# Minibinder variants against Rhodotorula prefoldin subunit 2

Target, prefoldin subunit 2 from Rhodotorula: MSSGKSKALTEQEIGVQVRQRQSELQSLVQKLTDLERDAEEHALVLETLQEASKTEPDRKCFRLVGGVLVERTVKDVAPQLESQFEQIKSLLETLTSQYKTKEASFAQWQRDNNVVIRQR

Starting binder: SEREEMREEMREFMKKVKGMTEEEAEEAIKEFMKEFIEKFKDVDESEVTMYLNLFFVLVMLLAKRR

The predicted pose of the binder on its target:
């Protein structure tokens, strides 16, 4: 083997990787925050829609499909919005899992490289 | 932020619809959709569509049934 020693990270390389890995985690937190807000809004709308579905199931409402407004009823839209809400919750679960994986990967990288980061 | 602006625009539109008949609300939705899409054309299209679809169902519920 040649005398090239390429596996040890310099302090500068460690600093770059810490910033990059922290930035990736921060990006995921932002996506999760936005999606949690979307889920909260869907939950609130669904409360009203589900109540209306009981009292006024045939009431006219509109849905935007492919850039075109389509007439529907409350009865027809409620399950569609419920399905969309479930999709949002599923994506939240996926992104949370990705965050935990990247967080664990960062923690392992810190151990492998003897990196200590103090949070304030 | 653009997300907060979208929410405020939608909230104000919903308040306006409360005094309308269903026929008036239907026409107002068409106009609002065009204005909203143009105002927020720099926002991701799927996000704008989600906001419109989420709240358009409520808009008709707020209008006076005739």
């Amino acid at each position: 083997m040649s005398s090239g020693k390429s596996k040890a990270l310099t302090e500068q390389e460690i600093g770059v990787q810490v910033r990059q890995r922290q930035s990736e985690l921060q990006s995921l937190v932002q996506k999760l925050t936005d999606l949690e807000r979307d889920a909260e809004e869907h939950a609130l709308v669904l409360e009203t829609l589900q109540e209306a579905s009981k009292t006024e199931p045939d009431r006219k409402c509109f849905r935007l499909v492919g850039g075109v407004l389509v007439e529907r009823t409350v009865k027809d839209v409620a399950p569609q919005l419920e399905s969309q809400f479930e999709q949002i919750k599923s994506l939240l679960e996926t992104l949370t899992s990705q965050y935990k994986t990247k967080e664990a990967s960062f923690a392992q990288w810190q151990r492998d490289n003897n990196v200590v980061i103090r949070q304030r | 932020s653009e997300r907060e602006e979208m929410r405020e625009e939608m909230r104000e539109f919903m308040k306006k619809v409360k005094g309308m008949t269903e026929e008036e609300a239907e026409e107002a939705i068409k106009e609002f959709m065009k204005e909203f899409i143009e105002k927020f054309k720099d926002v991701d299209e799927s996000e704008v569509t989600m906001y419109l679809n989420l709240f358009f169902v409520l808009v008709m519920l707020l209008a006076k049934r005739r």

All structures described here, and every gain, loss or lack of change in binding, were computed rather than measured.

## Met33His

The binder mutation Met33His was predicted to be neutral relative to the incumbent, the best design so far, which here was the starting binder. Met33, in helix 2, had rested against target Leu64 and Leu69, whereas the more polar histidine reached only Leu64. Binder Phe56 also picked up Leu64, possibly compensating. The incumbent was retained.

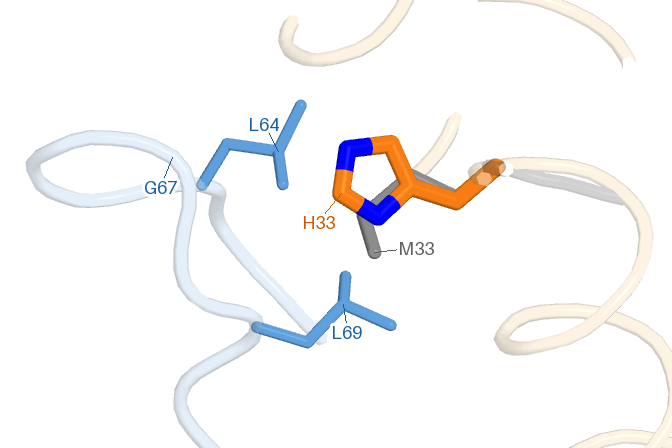
Met33His near target Leu64, Gly67 and Leu69, with the old side chain gray, the new one orange and target residues blue. Dashes in these pictures mark polar contacts in a single prediction; the text follows the consensus of the predictions, so the two can differ.

## Thr49Val

Thr49Val, in helix 3, left predicted binding about the same. Threonine had only grazed target Leu64, and valine, with a methyl in place of the hydroxyl, made fuller nonpolar contact. Meanwhile, binder Arg3 lost its salt bridge to target Asp34. The mutation was not adopted.

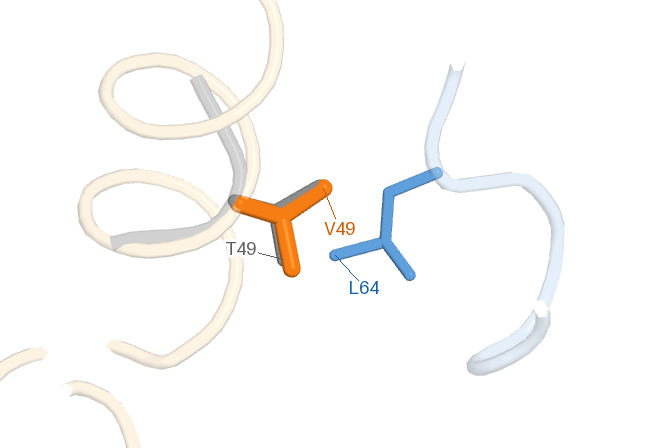
Thr49Val beside target Leu64.

## Arg3Tyr, Arg7Trp and Lys30Ile

Together, Arg3Tyr, Arg7Trp and Lys30Ile were disfavored by the calculation. In helix 1, Arg3 had formed salt bridges with target Asp34 and Asp38, and Arg7 with target Glu41. Tyr3 instead leaned on target Arg37, and Trp7 made no persistent contact. Position 30 brushed target Leu69 as either residue. Removing two positive charges from an acidic stretch of target helix was the likely cost, although neither change was isolated.

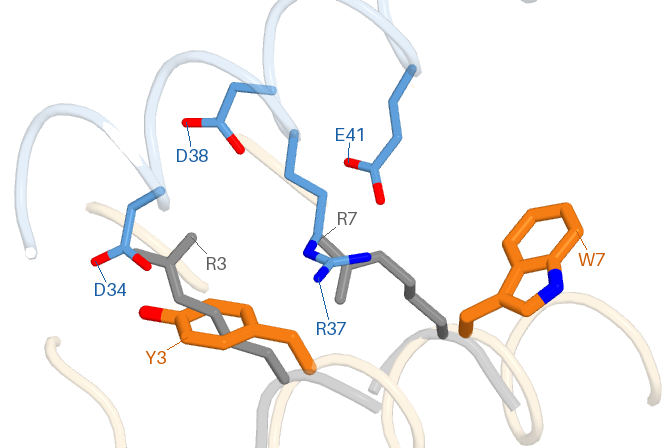
Arg3Tyr and Arg7Trp with target Asp34, Arg37, Asp38 and Glu41.

## Arg3Trp, Glu26Asp and Ala63Gln

Predicted binding was weaker with Arg3Trp, Glu26Asp and Ala63Gln. Trp3 gave up both of the arginine's salt bridges and found no lasting partner. Asp26, in helix 2, kept the salt bridge to target Lys60 and the contact with target Phe62, while Gln63 kept a backbone hydrogen bond to target Arg59. This pointed toward position 3, but binder Ile29 and Val57 also lost hydrophobic contacts.

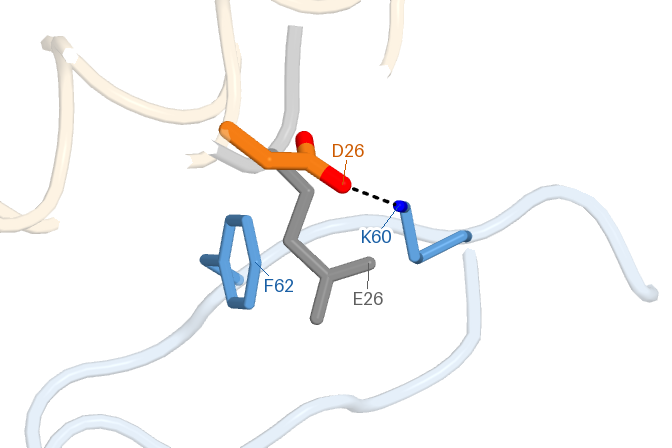
Glu26Asp beside target Lys60 and Phe62.

## Arg7Lys, Glu22Asp and Leu58Ala

The combination of Arg7Lys, Glu22Asp and Leu58Ala was predicted to be deleterious. Lys7 paired with target Asp38 instead of Glu41, and Asp22 preserved the salt bridge to target Arg59. In helix 3, Leu58 had covered target Val45 and Thr48, but alanine scarcely reached Val45. Because both charge pairings survived in some form, the lost hydrophobic bulk was a plausible, unproven cause.

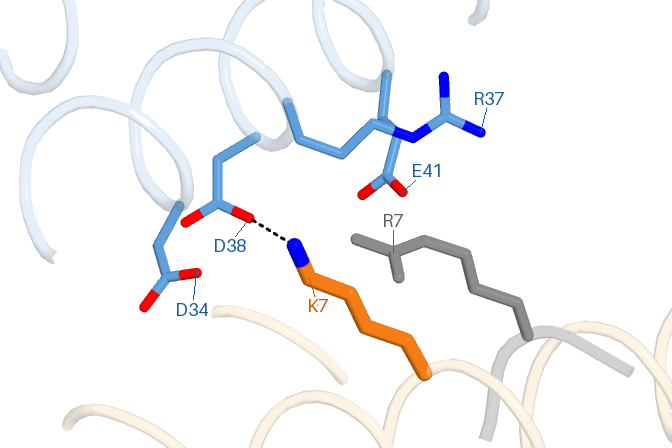
Arg7Lys with target Asp34, Arg37, Asp38 and Glu41.

## Glu8Arg, Met14Leu and Glu23Asp

Glu8Arg, Met14Leu and Glu23Asp were jointly predicted to be beneficial, and this variant became the incumbent. None of these positions, in helices 1 and 2, contacted the target consistently before or after. Binder Arg11 took over the salt bridge to target Glu41 from Arg7. A more positive helix 1 may have suited the acidic target surface, but the contacts did not show which mutation mattered.

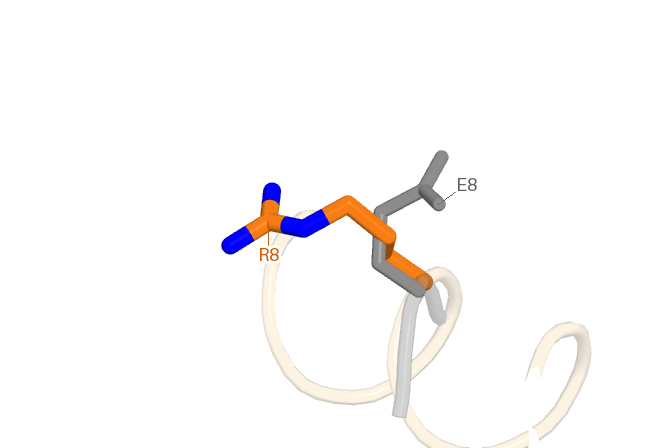
Glu8Arg, with no target residue near enough to be drawn.

## Thr49Val

On the new incumbent, the predicted effect of Thr49Val was again negligible. Valine once more turned a glancing contact with target Leu64 into a closer one, this time with no losses elsewhere. Thr49 was kept.

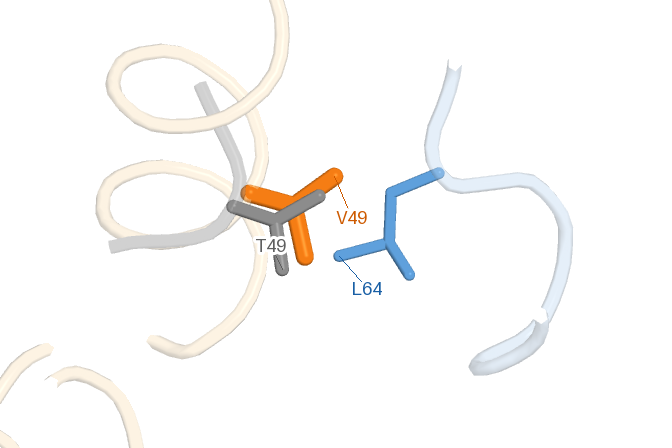
Thr49Val next to target Leu64.

## Leu58Trp

Leu58Trp was predicted to destabilize the complex. The indole kept target Val45 but exchanged Thr48 for Leu44. Neighboring contacts rearranged, and binder Ile29, Val57 and Met60 lost target Phe62, Val77 and Lys60, respectively. Taken with the alanine-containing variant, this suggested a site suited to a medium-sized aliphatic side chain.

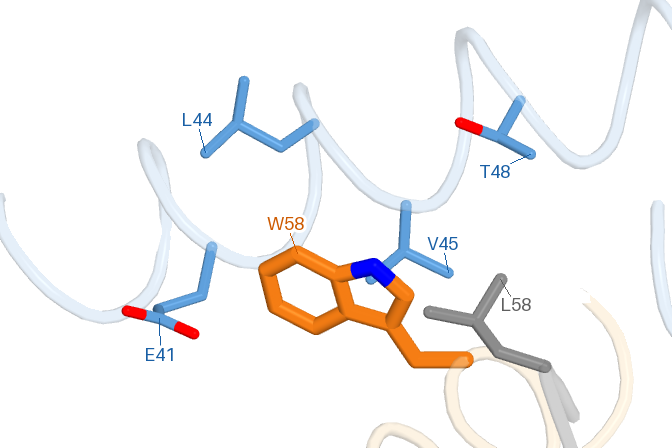
Leu58Trp with target Glu41, Leu44, Val45 and Thr48.

## Arg3Gly, Ile29Ser and Phe55Trp

The predicted effect of Arg3Gly, Ile29Ser and Phe55Trp was strongly negative. The binder could no longer be placed reliably on the target, so new contacts could not be assigned. The mutations removed the Arg3 salt bridges, replaced the hydrophobic partner of target Phe62 and Leu69 with a small polar residue, and enlarged a side chain that had only skimmed target Glu41. Any of these could have contributed.

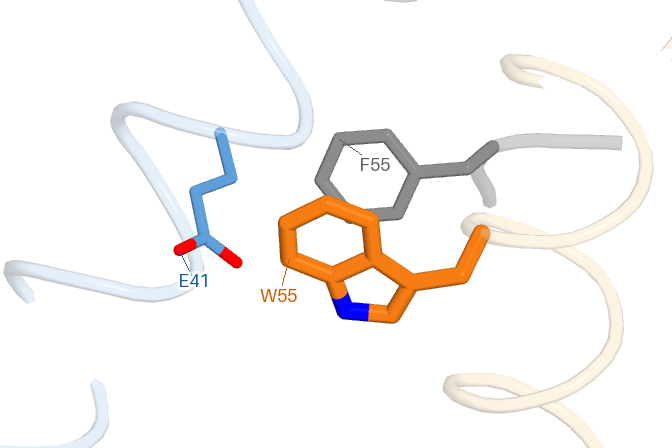
Phe55Trp near target Glu41.

## Thr49Ile

Thr49Ile was neither favored nor disfavored by the calculation. Like valine, isoleucine settled against target Leu64, while binder Arg7 lost a salt bridge to target Asp38. Extra hydrophobic contact at this position appeared to add little, and the incumbent stood.

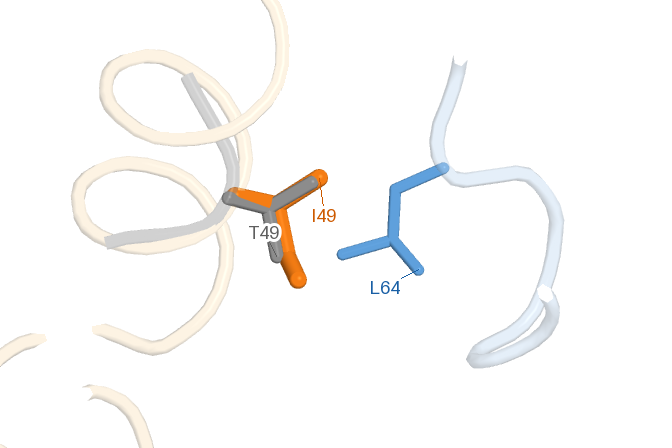
Thr49Ile beside target Leu64.

## Met60Trp

With Met60Trp, predicted binding was much weaker. Met60, late in helix 3, had lain against Lys60 and Phe62 of a target strand and formed a backbone hydrogen bond to target Arg59. Tryptophan kept these interactions, reached target Cys61 and added a hydrogen bond to the target Lys60 backbone. Binder Ile29 and Val57, however, lost target Phe62 and Val77. The bulky indole may have disturbed the surrounding fit, although the contacts alone did not explain so large a decline.

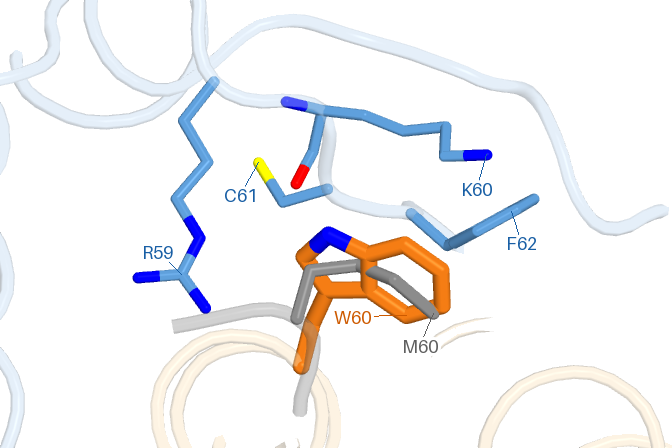
Met60Trp with target Arg59, Lys60, Cys61 and Phe62.

## Phe56Tyr

The calculation disfavored Phe56Tyr. Both rings, projecting from helix 3, contacted target Leu69, and no other interaction changed. The contacts therefore offered no explanation, though the added hydroxyl may have been poorly accommodated in nonpolar surroundings.

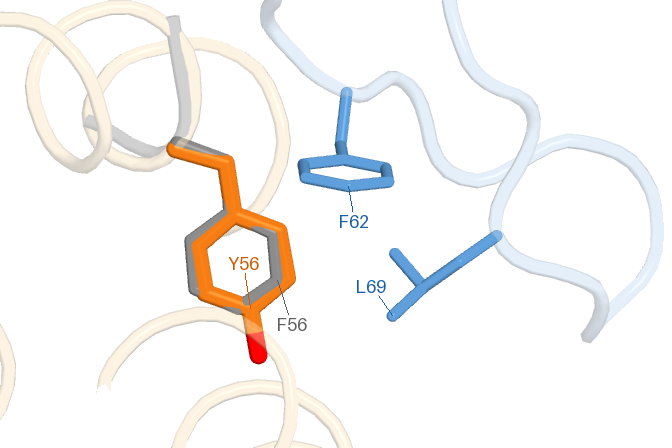
Phe56Tyr near target Phe62 and Leu69.

## Met60Tyr

Met60Tyr was predicted to be neutral and was not carried forward. Tyrosine reproduced the methionine's contacts with target Arg59, Lys60 and Phe62, although binder Glu26 lost its salt bridge to target Lys60. The site thus seemed to tolerate a single aromatic ring better than the larger indole.

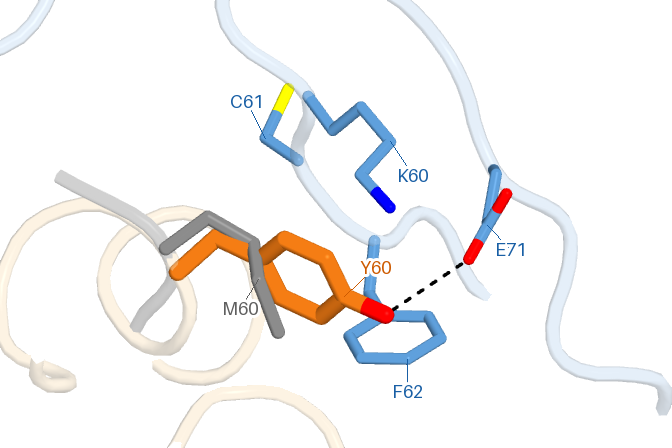
Met60Tyr with target Lys60, Cys61, Phe62 and Glu71.

## Glu22Lys, Phe56Thr and Arg65Phe

Glu22Lys, Phe56Thr and Arg65Phe together were predicted to destabilize the complex severely. The charge reversal at position 22 broke the salt bridge to target Arg59 and placed a lysine beside the like-charged target Lys60. Thr56 traded the contact with target Leu69 for a hydrogen bond to the target Phe62 backbone. In the binder's tail, Phe65 lost the arginine's salt bridge to target Glu56 and disengaged. Each change was plausibly costly, but their shares could not be separated.

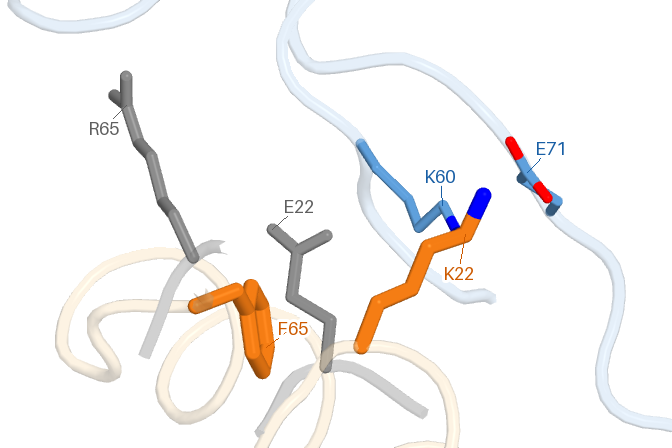
Arg65Phe and Glu22Lys near target Lys60 and Glu71, with the old binder laid onto the new pose.

## Phe55Ala

Phe55Ala was favored by the calculation and became the incumbent. The phenylalanine, in helix 3, had made only marginal contact with target Glu41, and alanine made no consistent contact. Binder Met50 gained target Asp38, while binder Leu54 lost target Glu41 and Leu81. These shifts did not clearly explain the gain, but a small, helix-favoring residue may have suited the position better than a ring beside a carboxylate.

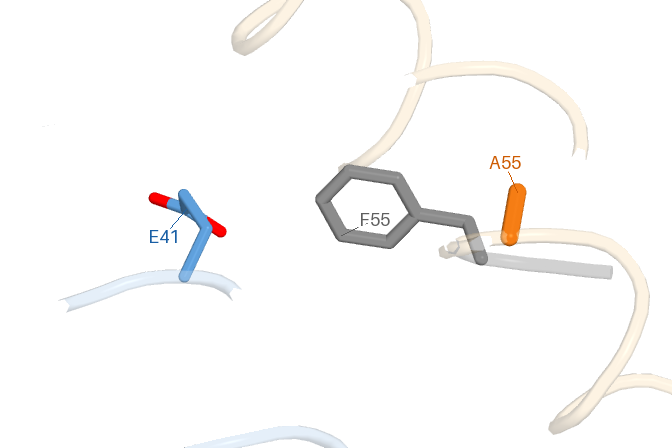
Phe55Ala near target Glu41.

## Val57Ala

Predicted binding was stronger with Val57Ala, which was also carried forward. Valine had touched target Leu49 and Val77, whereas alanine kept only Leu49, and binder Asn53 gained a contact with target Arg63. Removing the branched side chain may have let helix 3 sit more comfortably against the target, and alanine also generally favors helices more than valine does.

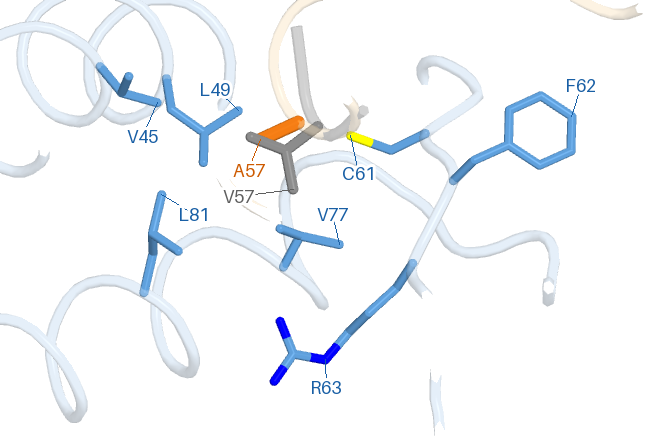
Val57Ala among target Val45, Leu49, Cys61, Phe62, Arg63, Val77 and Leu81.

## Gly19Lys

Gly19Lys had no appreciable predicted effect. Neither residue, at the end of helix 1, engaged the target, so the added charge apparently found no partner. The incumbent was unchanged.

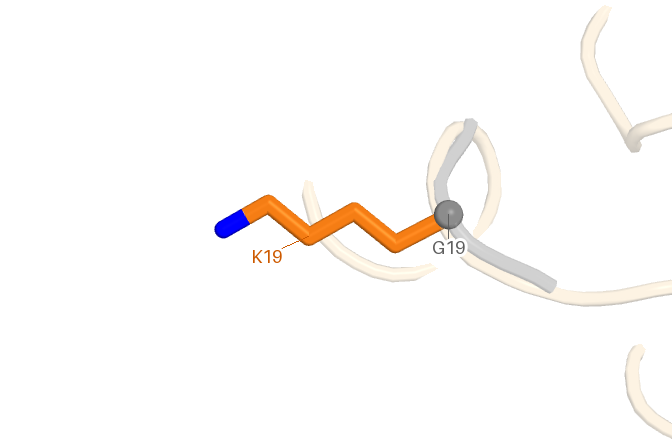
Gly19Lys, with no target residue close enough to be drawn.

## Final design

The best design carried Glu8Arg, Met14Leu, Glu23Asp, Phe55Ala and Val57Ala. Its interface was modelled with confidence, and its predicted binding was far stronger than that of the starting binder.

Final binder: SEREEMRREMREFLKKVKGMTEDEAEEAIKEFMKEFIEKFKDVDESEVTMYLNLAFALVMLLAKRR

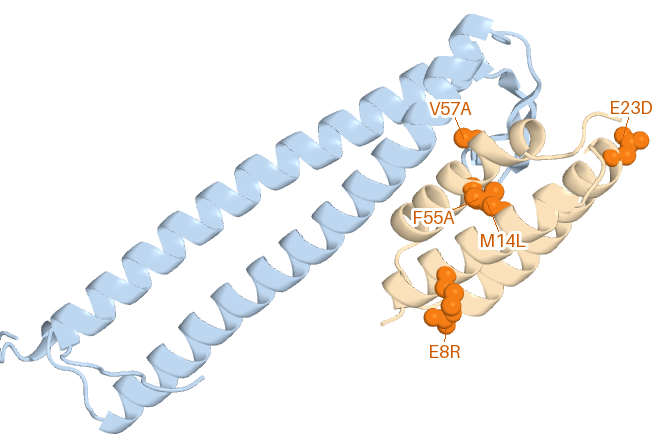
The whole final complex, with the target pale blue, the binder pale orange and side chains that differ from the start as orange spheres.

## What the predictions favored for this target

The predictions favored a hydrophobic center, supplied largely by binder helix 3. Binder Leu54, Leu58 and Leu61 lined the target helix from Glu41 to Ala52, while binder Ile29, Phe56 and Met60 covered the target strand residues Phe62 and Leu69. Binder Asn53 hydrogen-bonded to the backbone of target Leu64. Among the residues tried, leucine was preferred at binder position 58, phenylalanine at 56, methionine or tyrosine at 60, and alanine at 55 and 57.

Complementary charges flanked this center. Binder Arg3, Arg7 and Arg11 faced target Asp34, Asp38 and Glu41, binder Glu22 and Glu26 paired with target Arg59 and Lys60, and binder Arg65 paired with target Glu56. Variants that removed or reversed such charges were disfavored, though each also carried other mutations.

The calculations argued against tryptophan at binder positions 58 and 60 and a hydroxyl on the ring at 56, and gave no reward for added hydrophobicity at 49. Overall, they favored matched charges and side chains of fitting size over additional bulk.